# Mutational analysis of an antibody Fv modelled against the microcephalin BRCT domain

The target was a BRCT domain of human microcephalin: MAAPILKDVVAYVEVWSSNGTENYSKTFTTQLVDMGAKVSKTFNKQVTHVIFKDGYQSTWDKAQKRGVKLVSVLWVEKCRTAGAHIDESLFPA

The starting binder was an antibody Fv: VH: QVQLVQSGAEVKKPGSSVKVSCKASGYIFRRYDLSWVRQAPGQGLEYLGIIYLMEGETNYNEKFKGRVTITADKSTSTAYMELSSLRSEDTAVYYCARDDTGGDGGSYGLDVWGQGTMVTVSS VL: DVVMTQSPLSLPVTLGQPASISCRSSQSLLDDDDDNLLYWFQQRPGQSPRRLIYKGEPDDSGVPDRFSGSGSGTDFTLKISRVEAEDVGVYYCMQSLKFPYTFGQGTKLEIK

Computed backbone of the complex, before any changes:
């Protein structure tokens, strides 16, 4: 079995459709867990990464204030396809 | 500039309903929530409820359950609060206030308030 | 519902002197991030409430430095280091940890 490429990641996922009617967070949660990340249901102090699309403004502001990695859904996909922990700065939210 | 502008004062008879509007500007409406608070003359603040604009869900203070309805029209960036079966003790200034409950369930504490709408219930 | 109890309910102060308002909650207001979900609002006569304190810190939106918040858990204090005439009004604490949000009774600050 390949080593878990995101084993030190504690993710919080807030991914919505642009019109706010659909919540895609579960799909990305599954992918992150499959890569060895822990996924938190709350944006607590243990969170190292926020996967963000069209979520709450408070989530964005809190991530910026704490200096947590605030990444797009493309970061998750690129990690999965590359089988490696991709530099977060390449895929900002 | 972030702003909440409410509809004008209302005079209502007991047993009727009132619907107060709250128009938002200066921010992305669907990315925040909107709460309603009232204040009877000479009294303190009382929380009515909230609409979670991302999900379209509402939550109401049990004290007003069955009489309060909060709705929104995202296309006009406007929220509404309707209070039915009005009584004289519902005479108050009604405020809308911007909230953000985020993913952790906490509030950012009603950071922007509307100017208030006086609702007077009298025979 | 979380009960918020303010004291005093009426606070006459002399211009230039400090003022202190207490707020007690019926349960701890600490969230999972050890933030106290406690807020202070100022309502000047005839105006809408204005948030002064956000999670124990002064709001960046033009709140004068003379306002400060302290406390943790269940006991909180709003302090005004030197009261000015413009500080007249009613002050409310509020909690947002548990729905419904609840307010203290209010403290009316007046100049002697």
């Amino acid at each position: 079995m390949a080593a878990p490429i995101l084993k030190d990641v504690v993710a919080y996922v807030e991914v919505w459709s642009s019109n706010g009617t659909e919540n895609y967070s579960k799909t990305f949660t599954t992918q992150l867990v499959d890569m060895g990340a822990k996924v938190s249901k709350t944006f607590n102090k243990q969170v190292t990464h926020v996967i963000f699309k069209d979520g709450y403004q408070s989530t964005w502001d809190k991530a910026q204030k704490r200096g947590v990695k605030l990444v797009s859904v493309l970061w998750v996909e690129k990690c999965r396809t590359a089988g490696a922990h991709i530099d977060e700065s390449l895929f900002p939210a | 500039q972030v702003q909440l502008v409410q509809s004008g004062a209302e005079v209502k008879k007991p047993g009727s309903s009132v619907k107060v509007s709250c128009k938002a500007s200066g921010y992305i409406f669907r990315r925040y929530d909107l709460s309603w608070v009232r204040q009877a003359p000479g009294q303190g603040l009382e929380y009515l409820g909230i609409i979670y604009l991302m999900e379209g869900e509402t939550n109401y203070n049990e004290k007003f359950k069955g009489r309060v309805t909060i709705t929104a029209d995202k296309s006009t960036s406007t929220a509404y609060m309707e209070l039915s079966s009005l009584r004289s003790e519902d005479t108050a200034v009604y405020y809308c206030a911007r909230d953000d409950t985020g993913g952790d369930g906490g509030s950012y504490g009603l950071d922007v308030w509307g100017q208030g709408t006086m609702v007077t219930v009298s025979s | 519902d979380v009960v918020m109890t303010q004291s005093p309910l009426s606070l006459p102060v002399t211009l230039g002197q400090p003022a202190s308002i207490s707020c007690r909650s019926s349960q701890s207001l600490l969230d999972d991030d050890d933030d106290n979900l406690l807020y202070w609002f100022q309502q000047r006569p005839g105006q809408s409430p204005r948030r002064l304190i956000y999670k124990g810190e002064p709001d960046d939106s033009g709140v004068p430095d003379r306002f400060s918040g302290s406390g943790s858990g269940t006991d909180f204090t709003l302090k005004i280091s030197r009261v000015e005439a413009e500080d007249v009004g009613v002050y409310y604490c509020m909690q947002s940890l548990k729905f419904p949000y609840t307010f203290g009774q209010g403290t009316k600050l007046e100049i002697k």

The site comprised strand residue W16, loop residues S18 to G20, F43 to K45 and D54 to Y56, and helical residues Q57, S58, D61, K62, K65 and R66. Target residues carry no prefix, whereas H: and L: mark the binder's heavy and light chains, each numbered sequentially. All structures and effects on binding were obtained by computation, and none was measured. Each variant was built on, and compared with, the best design so far, termed the template.

## 1. H:D33W

The first mutation replaced an aspartate in CDR-H1 with tryptophan. The aspartate's contacts were unknown, since the starting Fv could not be placed reliably on the target. Relative to that template, the variant greatly improved predicted binding and was carried forward. H:W33 packed against Y56, suggesting that a nonpolar surface suited this aromatic ring better than a carboxylate did.

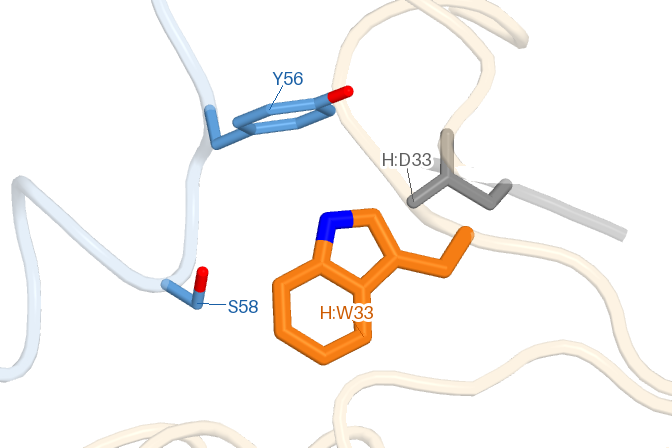
H:D33W, with the old side chain in gray, the new one in orange and target residues Y56 and S58 in blue. These views use one predicted model apiece and draw its polar contacts as dashes; the discussion ignores those that don't recur across predictions.

## 2. L:D32Y

In CDR-L1, L:D32 lay against K45 and hydrogen-bonded to it through the backbone. Carrying L:D32Y, the binder was predicted to attach about as firmly, and the template was retained. The tyrosine rested on N44 instead, while H:D104 gained contacts with F43 and K62, and L:D33 formed a salt bridge with K62. These gains may have offset the loss at K45.

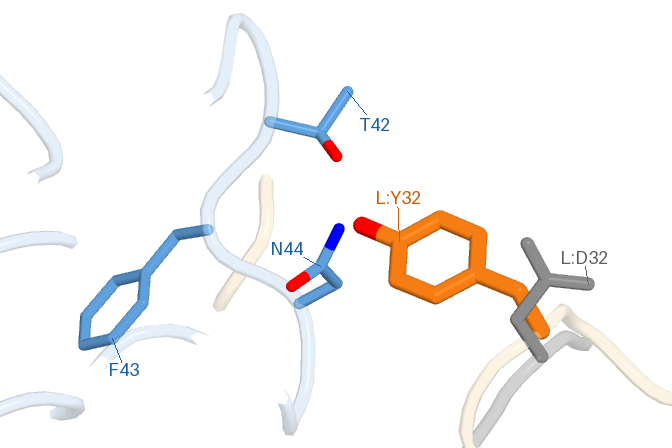
L:D32Y near T42, F43 and N44, with the old binder laid onto the new pose.

## 3. H:W33I

H:W33I exchanged the ring that packed against Y56 for a smaller, branched side chain. The computed outcome was no real change in binding, so tryptophan stayed. Isoleucine only grazed Y56, but H:Y52 now packed there, while H:Y108 lost its contacts with Q57 and D61. Tryptophan thus seemed replaceable by another hydrophobic residue, perhaps because a neighbour could help cover Y56.

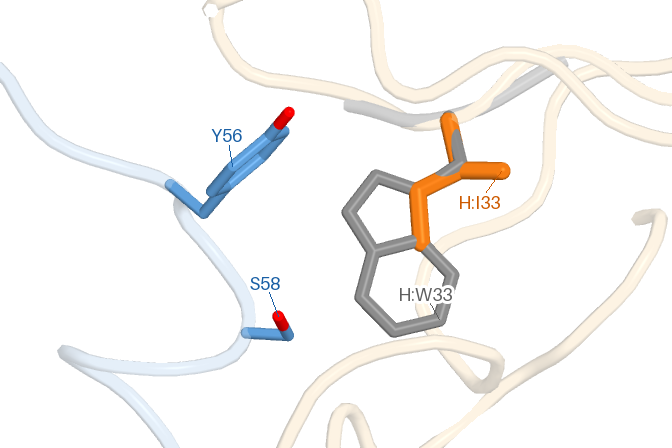
H:W33I beside Y56 and S58.

## 4. H:E55D

H:E55D shortened a CDR-H2 glutamate that lay against W16 and Y56 and hydrogen-bonded to the latter. Modelling suggested essentially unchanged binding, and the mutation was not adopted. Aspartate kept only the W16 contact, implying that this position's interactions with Y56 contributed little.

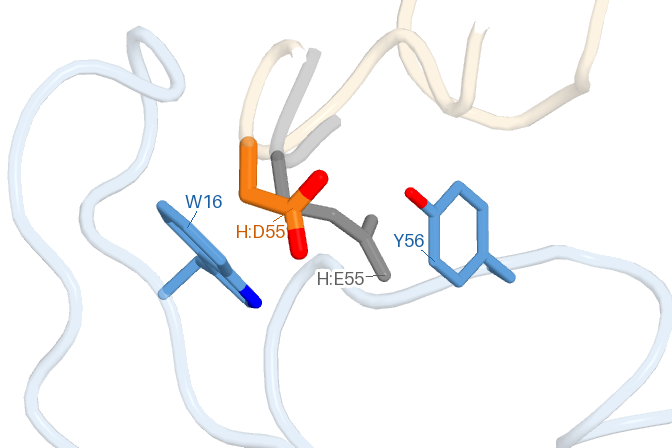
H:E55D beside W16 and Y56.

## 5. H:Y52N

H:Y52N placed asparagine at a CDR-H2 position where tyrosine made only marginal contact with Y56. The variant reduced predicted binding relative to the template and was set aside. Asparagine packed against Y56 and hydrogen-bonded to it, but Y56 lost its packing with H:W33 and its hydrogen bond to the H:M54 backbone. D61 also lost its bond to H:Y108 and lay near the like-charged H:D100. The new polar contact apparently displaced more valuable interactions.

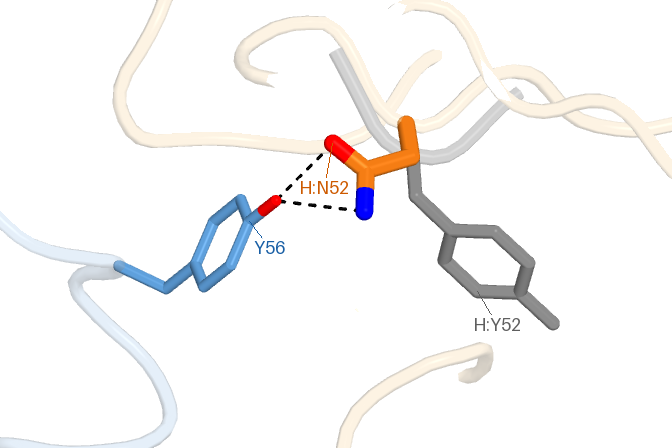
H:Y52N beside Y56.

## 6. H:D104W and H:Y108L

Two CDR-H3 residues were mutated together. H:D104 had packed against K62 in a salt bridge, and H:Y108 had rested on Q57 and hydrogen-bonded to D61. With both mutations, the binder was expected to attach less firmly, and neither was kept.

The tryptophan merely brushed Y12, E14, F43 and Y56, and the leucine found no stable partner. Elsewhere, H:R30 left N19 for D54, and the H:G102 backbone bonded to S58. Trading polar interactions for loose nonpolar contact probably explained the loss, although this variant could not apportion it between the mutations.

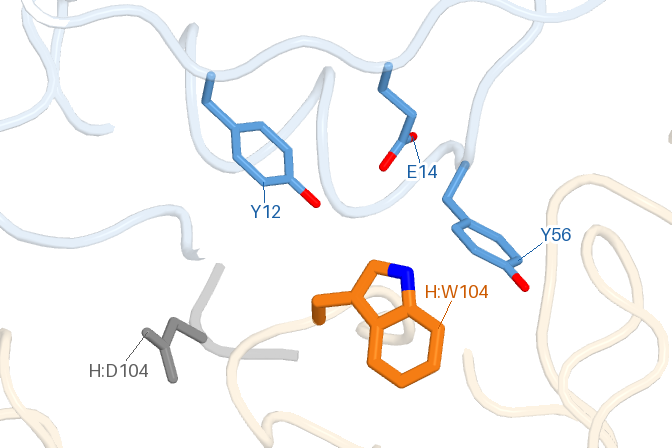
H:D104W near Y12, E14 and Y56, with the old binder laid onto the new pose.

## 7. H:R30Y

H:R30Y replaced a CDR-H1 arginine that hydrogen-bonded to the S18 backbone and lay against N19. The modelled outcome was no appreciable change in binding, and arginine was retained. Tyrosine reproduced both contacts and also reached G20, which probably made it an adequate substitute. Further away, H:R31 and H:D104 gained contacts, while H:Y108 lost its bond to D61.

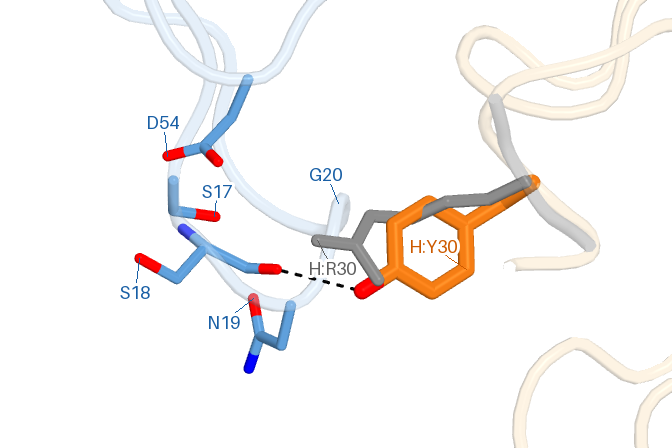
H:R30Y among S17, S18, N19, G20 and D54.

## 8. H:M54W

H:M54W enlarged a CDR-H2 residue that nestled against W16, G55 and Y56, with its backbone hydrogen-bonded to Y56. The calculation suggested far poorer binding, and the variant was discarded. It had no dependable pose from which to read new contacts. The rigid indole was plausibly too large for the space methionine had occupied.

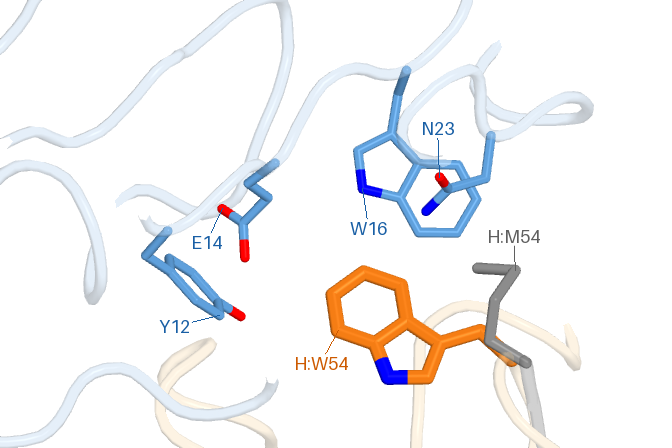
H:M54W with Y12, E14, W16 and N23, the old binder laid onto the new pose.

## 9. H:Y108H and L:D33T

This pair altered H:Y108, the partner of Q57 and D61, and L:D33, which lay against K45 and formed a salt bridge with R66. The variant did essentially nothing to predicted binding, leaving the template in place. Histidine touched Q57 and D61 only lightly, whereas threonine packed against K45 and R66. A new salt bridge between L:D34 and K45 may have compensated for the lost polar contacts, but the separate effects were unresolved.

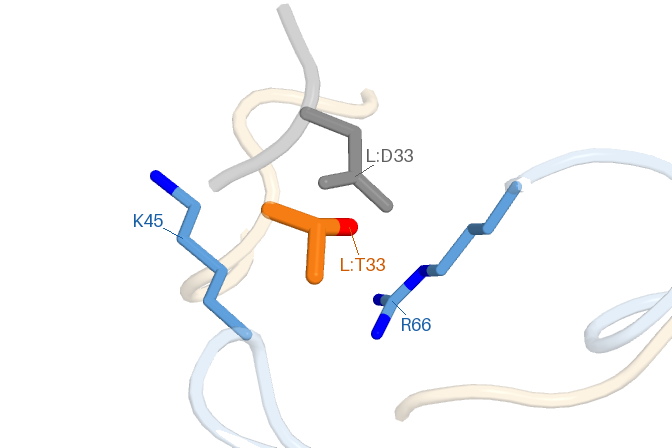
L:D33T beside K45 and R66.

## 10. H:M54L

H:M54L substituted leucine for the methionine lying against W16, G55 and Y56. Carrying it, the binder was predicted to attach more firmly, and this variant became the template. Leucine kept the same partners and the backbone bond to Y56, so the contacts alone did not explain the gain. A compact, less flexible side chain may have fitted better, consistent with the result for tryptophan.

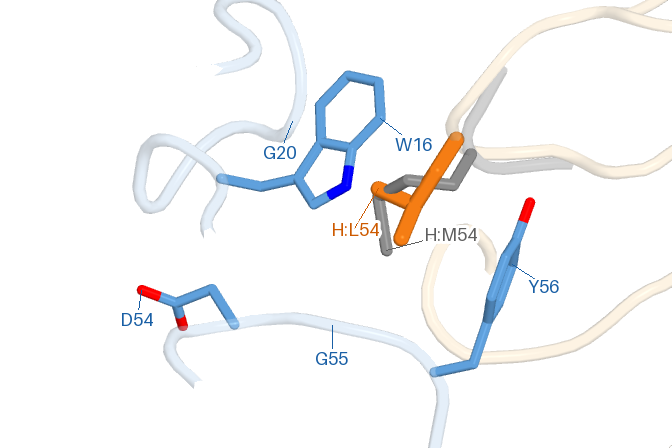
H:M54L among W16, G20, D54, G55 and Y56.

## 11. H:R31K and H:Y52M

Before these mutations, H:R31 formed a salt bridge with D54 and a backbone-to-backbone hydrogen bond with Q57, while H:Y52 grazed Y56. The computed outcome was a slight gain in binding, and both mutations entered the template. Lysine preserved the backbone bond but not the salt bridge, and methionine remained at the edge of Y56. The contacts offered no clear reason for the gain, and neither mutation could be credited alone.

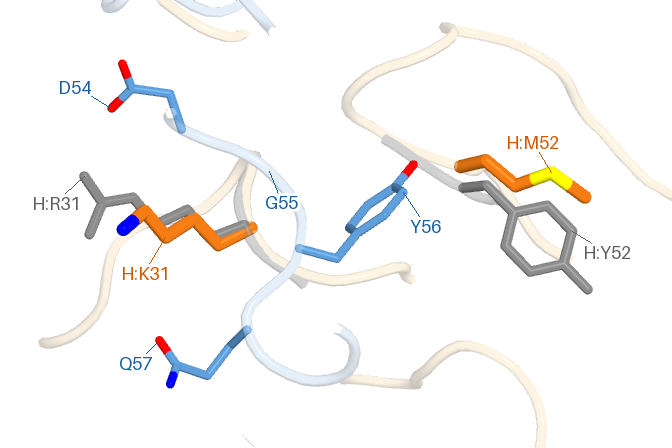
H:R31K and H:Y52M with D54, G55, Y56 and Q57.

## 12. H:M52Y and H:G105Y

Tyrosine was restored at H:M52, which skimmed Y56, and introduced at H:G105, a CDR-H3 residue without a persistent target contact. Modelling suggested poorer binding, so the template stood. H:Y52 again hardly met Y56, while H:Y105 packed against K62 and K65, and the L:D32 backbone lost its bond to K45. Removing glycine may have strained the loop, although the reversion could also have contributed.

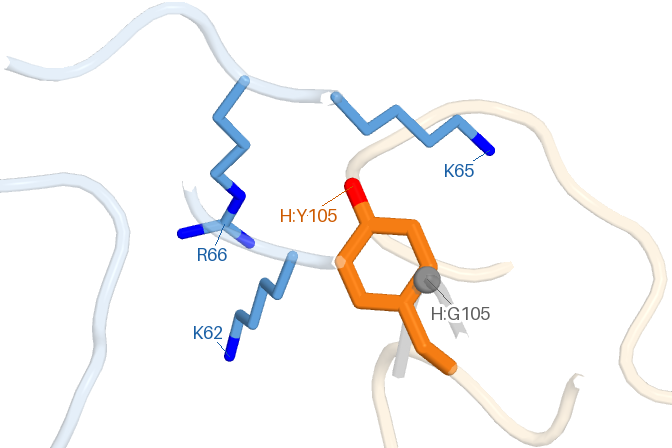
H:G105Y beside K62, K65 and R66.

## 13. H:L54M

H:L54M returned methionine to the position where leucine contacted W16, G55 and Y56. Relative to the template, the reversion reduced predicted binding, and leucine was kept. The immediate partners were again identical, although more distant contacts shifted, including the loss of H:D104 packing against K62. The preference for leucine had now appeared in two backgrounds, supporting an explanation based on shape.

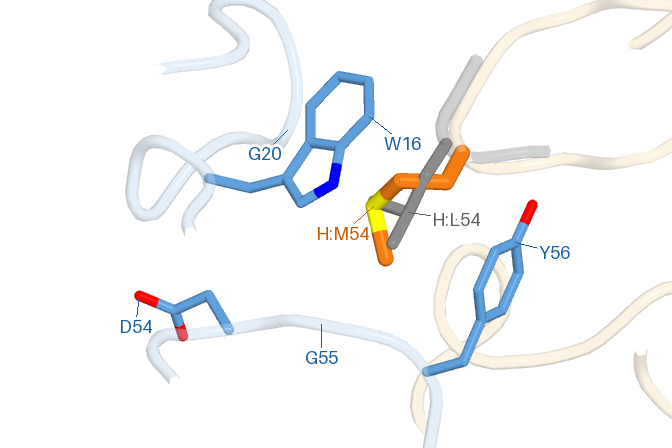
H:L54M among W16, G20, D54, G55 and Y56.

## 14. H:K31L

H:K31L removed the charge from a residue whose backbone bonded to that of Q57. With this mutation, the binder was expected to attach slightly less firmly, and lysine remained. The backbone bond survived, as it had with arginine and lysine. A positive charge near D54 may have been mildly useful even without a salt bridge.

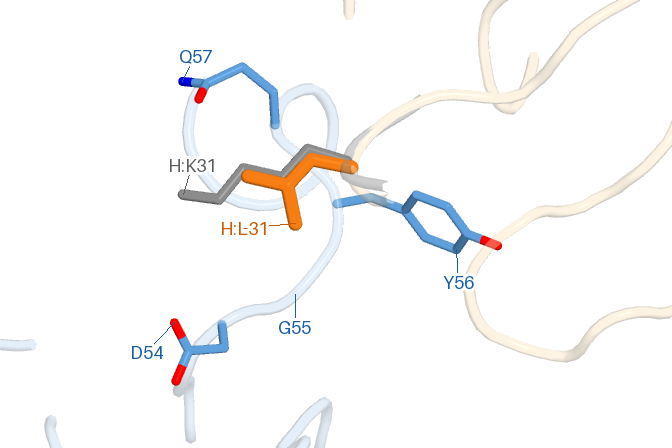
H:K31L with D54, G55, Y56 and Q57.

## 15. H:T101N

H:T101N altered a CDR-H3 threonine that packed against Y56 and hydrogen-bonded to S58. The predicted outcome was a loss of binding, and the mutation was dropped. Asparagine bonded to S58 through its backbone, and H:D100 and H:G102 also gained bonds to S58. However, packing was lost between this position and Y56, between H:D104 and K62, and between H:Y108 and Q57, while H:D100 approached the acidic D61. Threonine's methyl and hydroxyl groups probably suited the adjacent nonpolar and polar surfaces better.

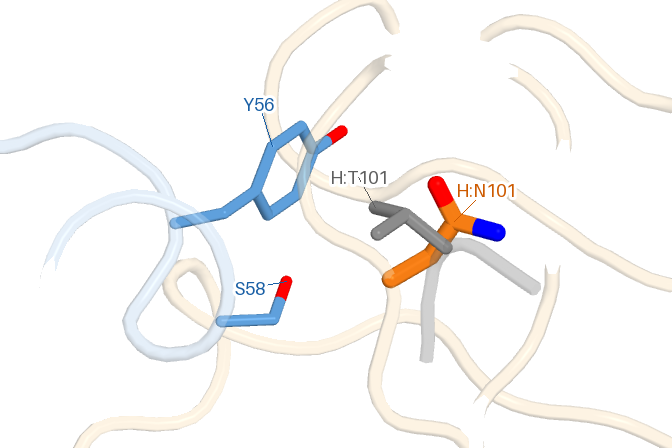
H:T101N beside Y56 and S58.

## 16. H:D104W

H:D104W, now made alone, replaced an aspartate resting against K62. The calculation suggested much the same binding, and the template was unchanged. Tryptophan lay against Y12, T42, F43, S58, T59 and K62 and hydrogen-bonded to T59, but this broader contact may only have repaid the loss of an acid near K62. The result pointed to H:Y108L, or the combination, as the liability in variant 6, although the template had since changed.

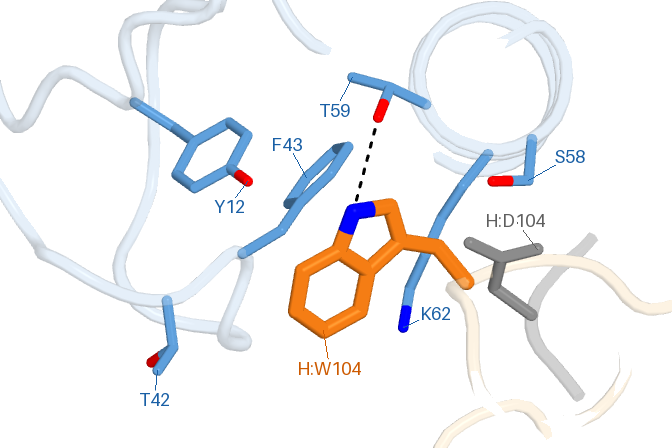
H:D104W among Y12, T42, F43, S58, T59 and K62.

## 17. L:D33W

L:D33W replaced the CDR-L1 aspartate that formed a salt bridge with R66. The variant improved predicted binding and became the template. Tryptophan packed against N44, K45, K62 and R66, while L:D35 took over the salt bridge, although L:K55 came close to the like-charged R66. The indole probably covered the aliphatic stems of these basic residues more fully than aspartate or threonine could, while a neighbour preserved the charge pairing.

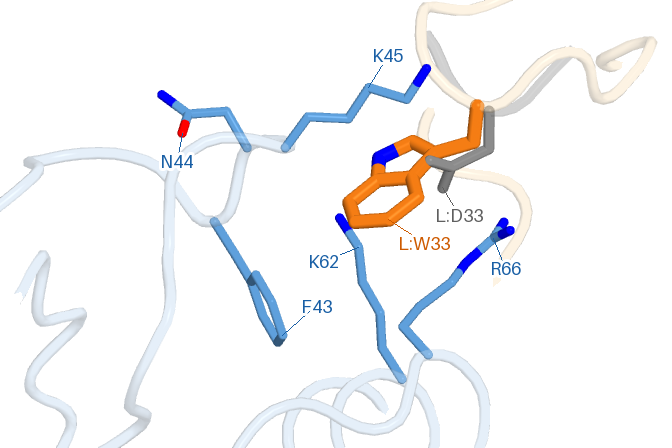
L:D33W among F43, N44, K45, K62 and R66.

## The resulting design and the target's preferences

The best design overall was variant 17: VH: QVQLVQSGAEVKKPGSSVKVSCKASGYIFRKYWLSWVRQAPGQGLEYLGIIMLLEGETNYNEKFKGRVTITADKSTSTAYMELSSLRSEDTAVYYCARDDTGGDGGSYGLDVWGQGTMVTVSS VL: DVVMTQSPLSLPVTLGQPASISCRSSQSLLDDWDDNLLYWFQQRPGQSPRRLIYKGEPDDSGVPDRFSGSGSGTDFTLKISRVEAEDVGVYYCMQSLKFPYTFGQGTKLEIK

It carried H:R31K, H:D33W, H:Y52M, H:M54L and L:D33W. Its interface was modelled with confidence, and its predicted binding was far better than that of the starting Fv.

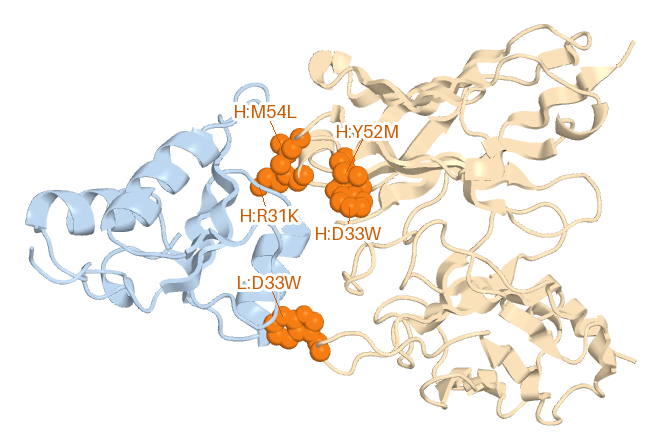
The whole final complex, with the target in pale blue, the binder in pale orange and side chains that differ from the start as orange spheres.

The predictions favored an interface centred on Y56. This called for a hydrophobic residue at H:33, where tryptophan and isoleucine performed similarly, and for leucine at H:54, fitted against W16, G55 and Y56. Threonine was preferred to asparagine at H:101, where it spanned Y56 and S58. Backbone hydrogen bonds from H:31, H:53 and H:54 supported this core, with a slight preference for lysine over leucine at H:31.

At the basic patch formed by K45, K62 and R66, the predictions favored a broad aromatic side chain at L:33, with acidic residues nearby at L:35 and, less critically, H:104. Positions H:30, H:55 and L:32 tolerated the substitutions tried.

The models argued against aspartate at H:33, tryptophan at H:54 and asparagine at H:52 or H:101. Leucine at H:108 and tyrosine at H:105 were also suspect, though tested only in pairs. Additional contacts did not reliably improve predicted binding, particularly when they came at the expense of the existing packing around Y56.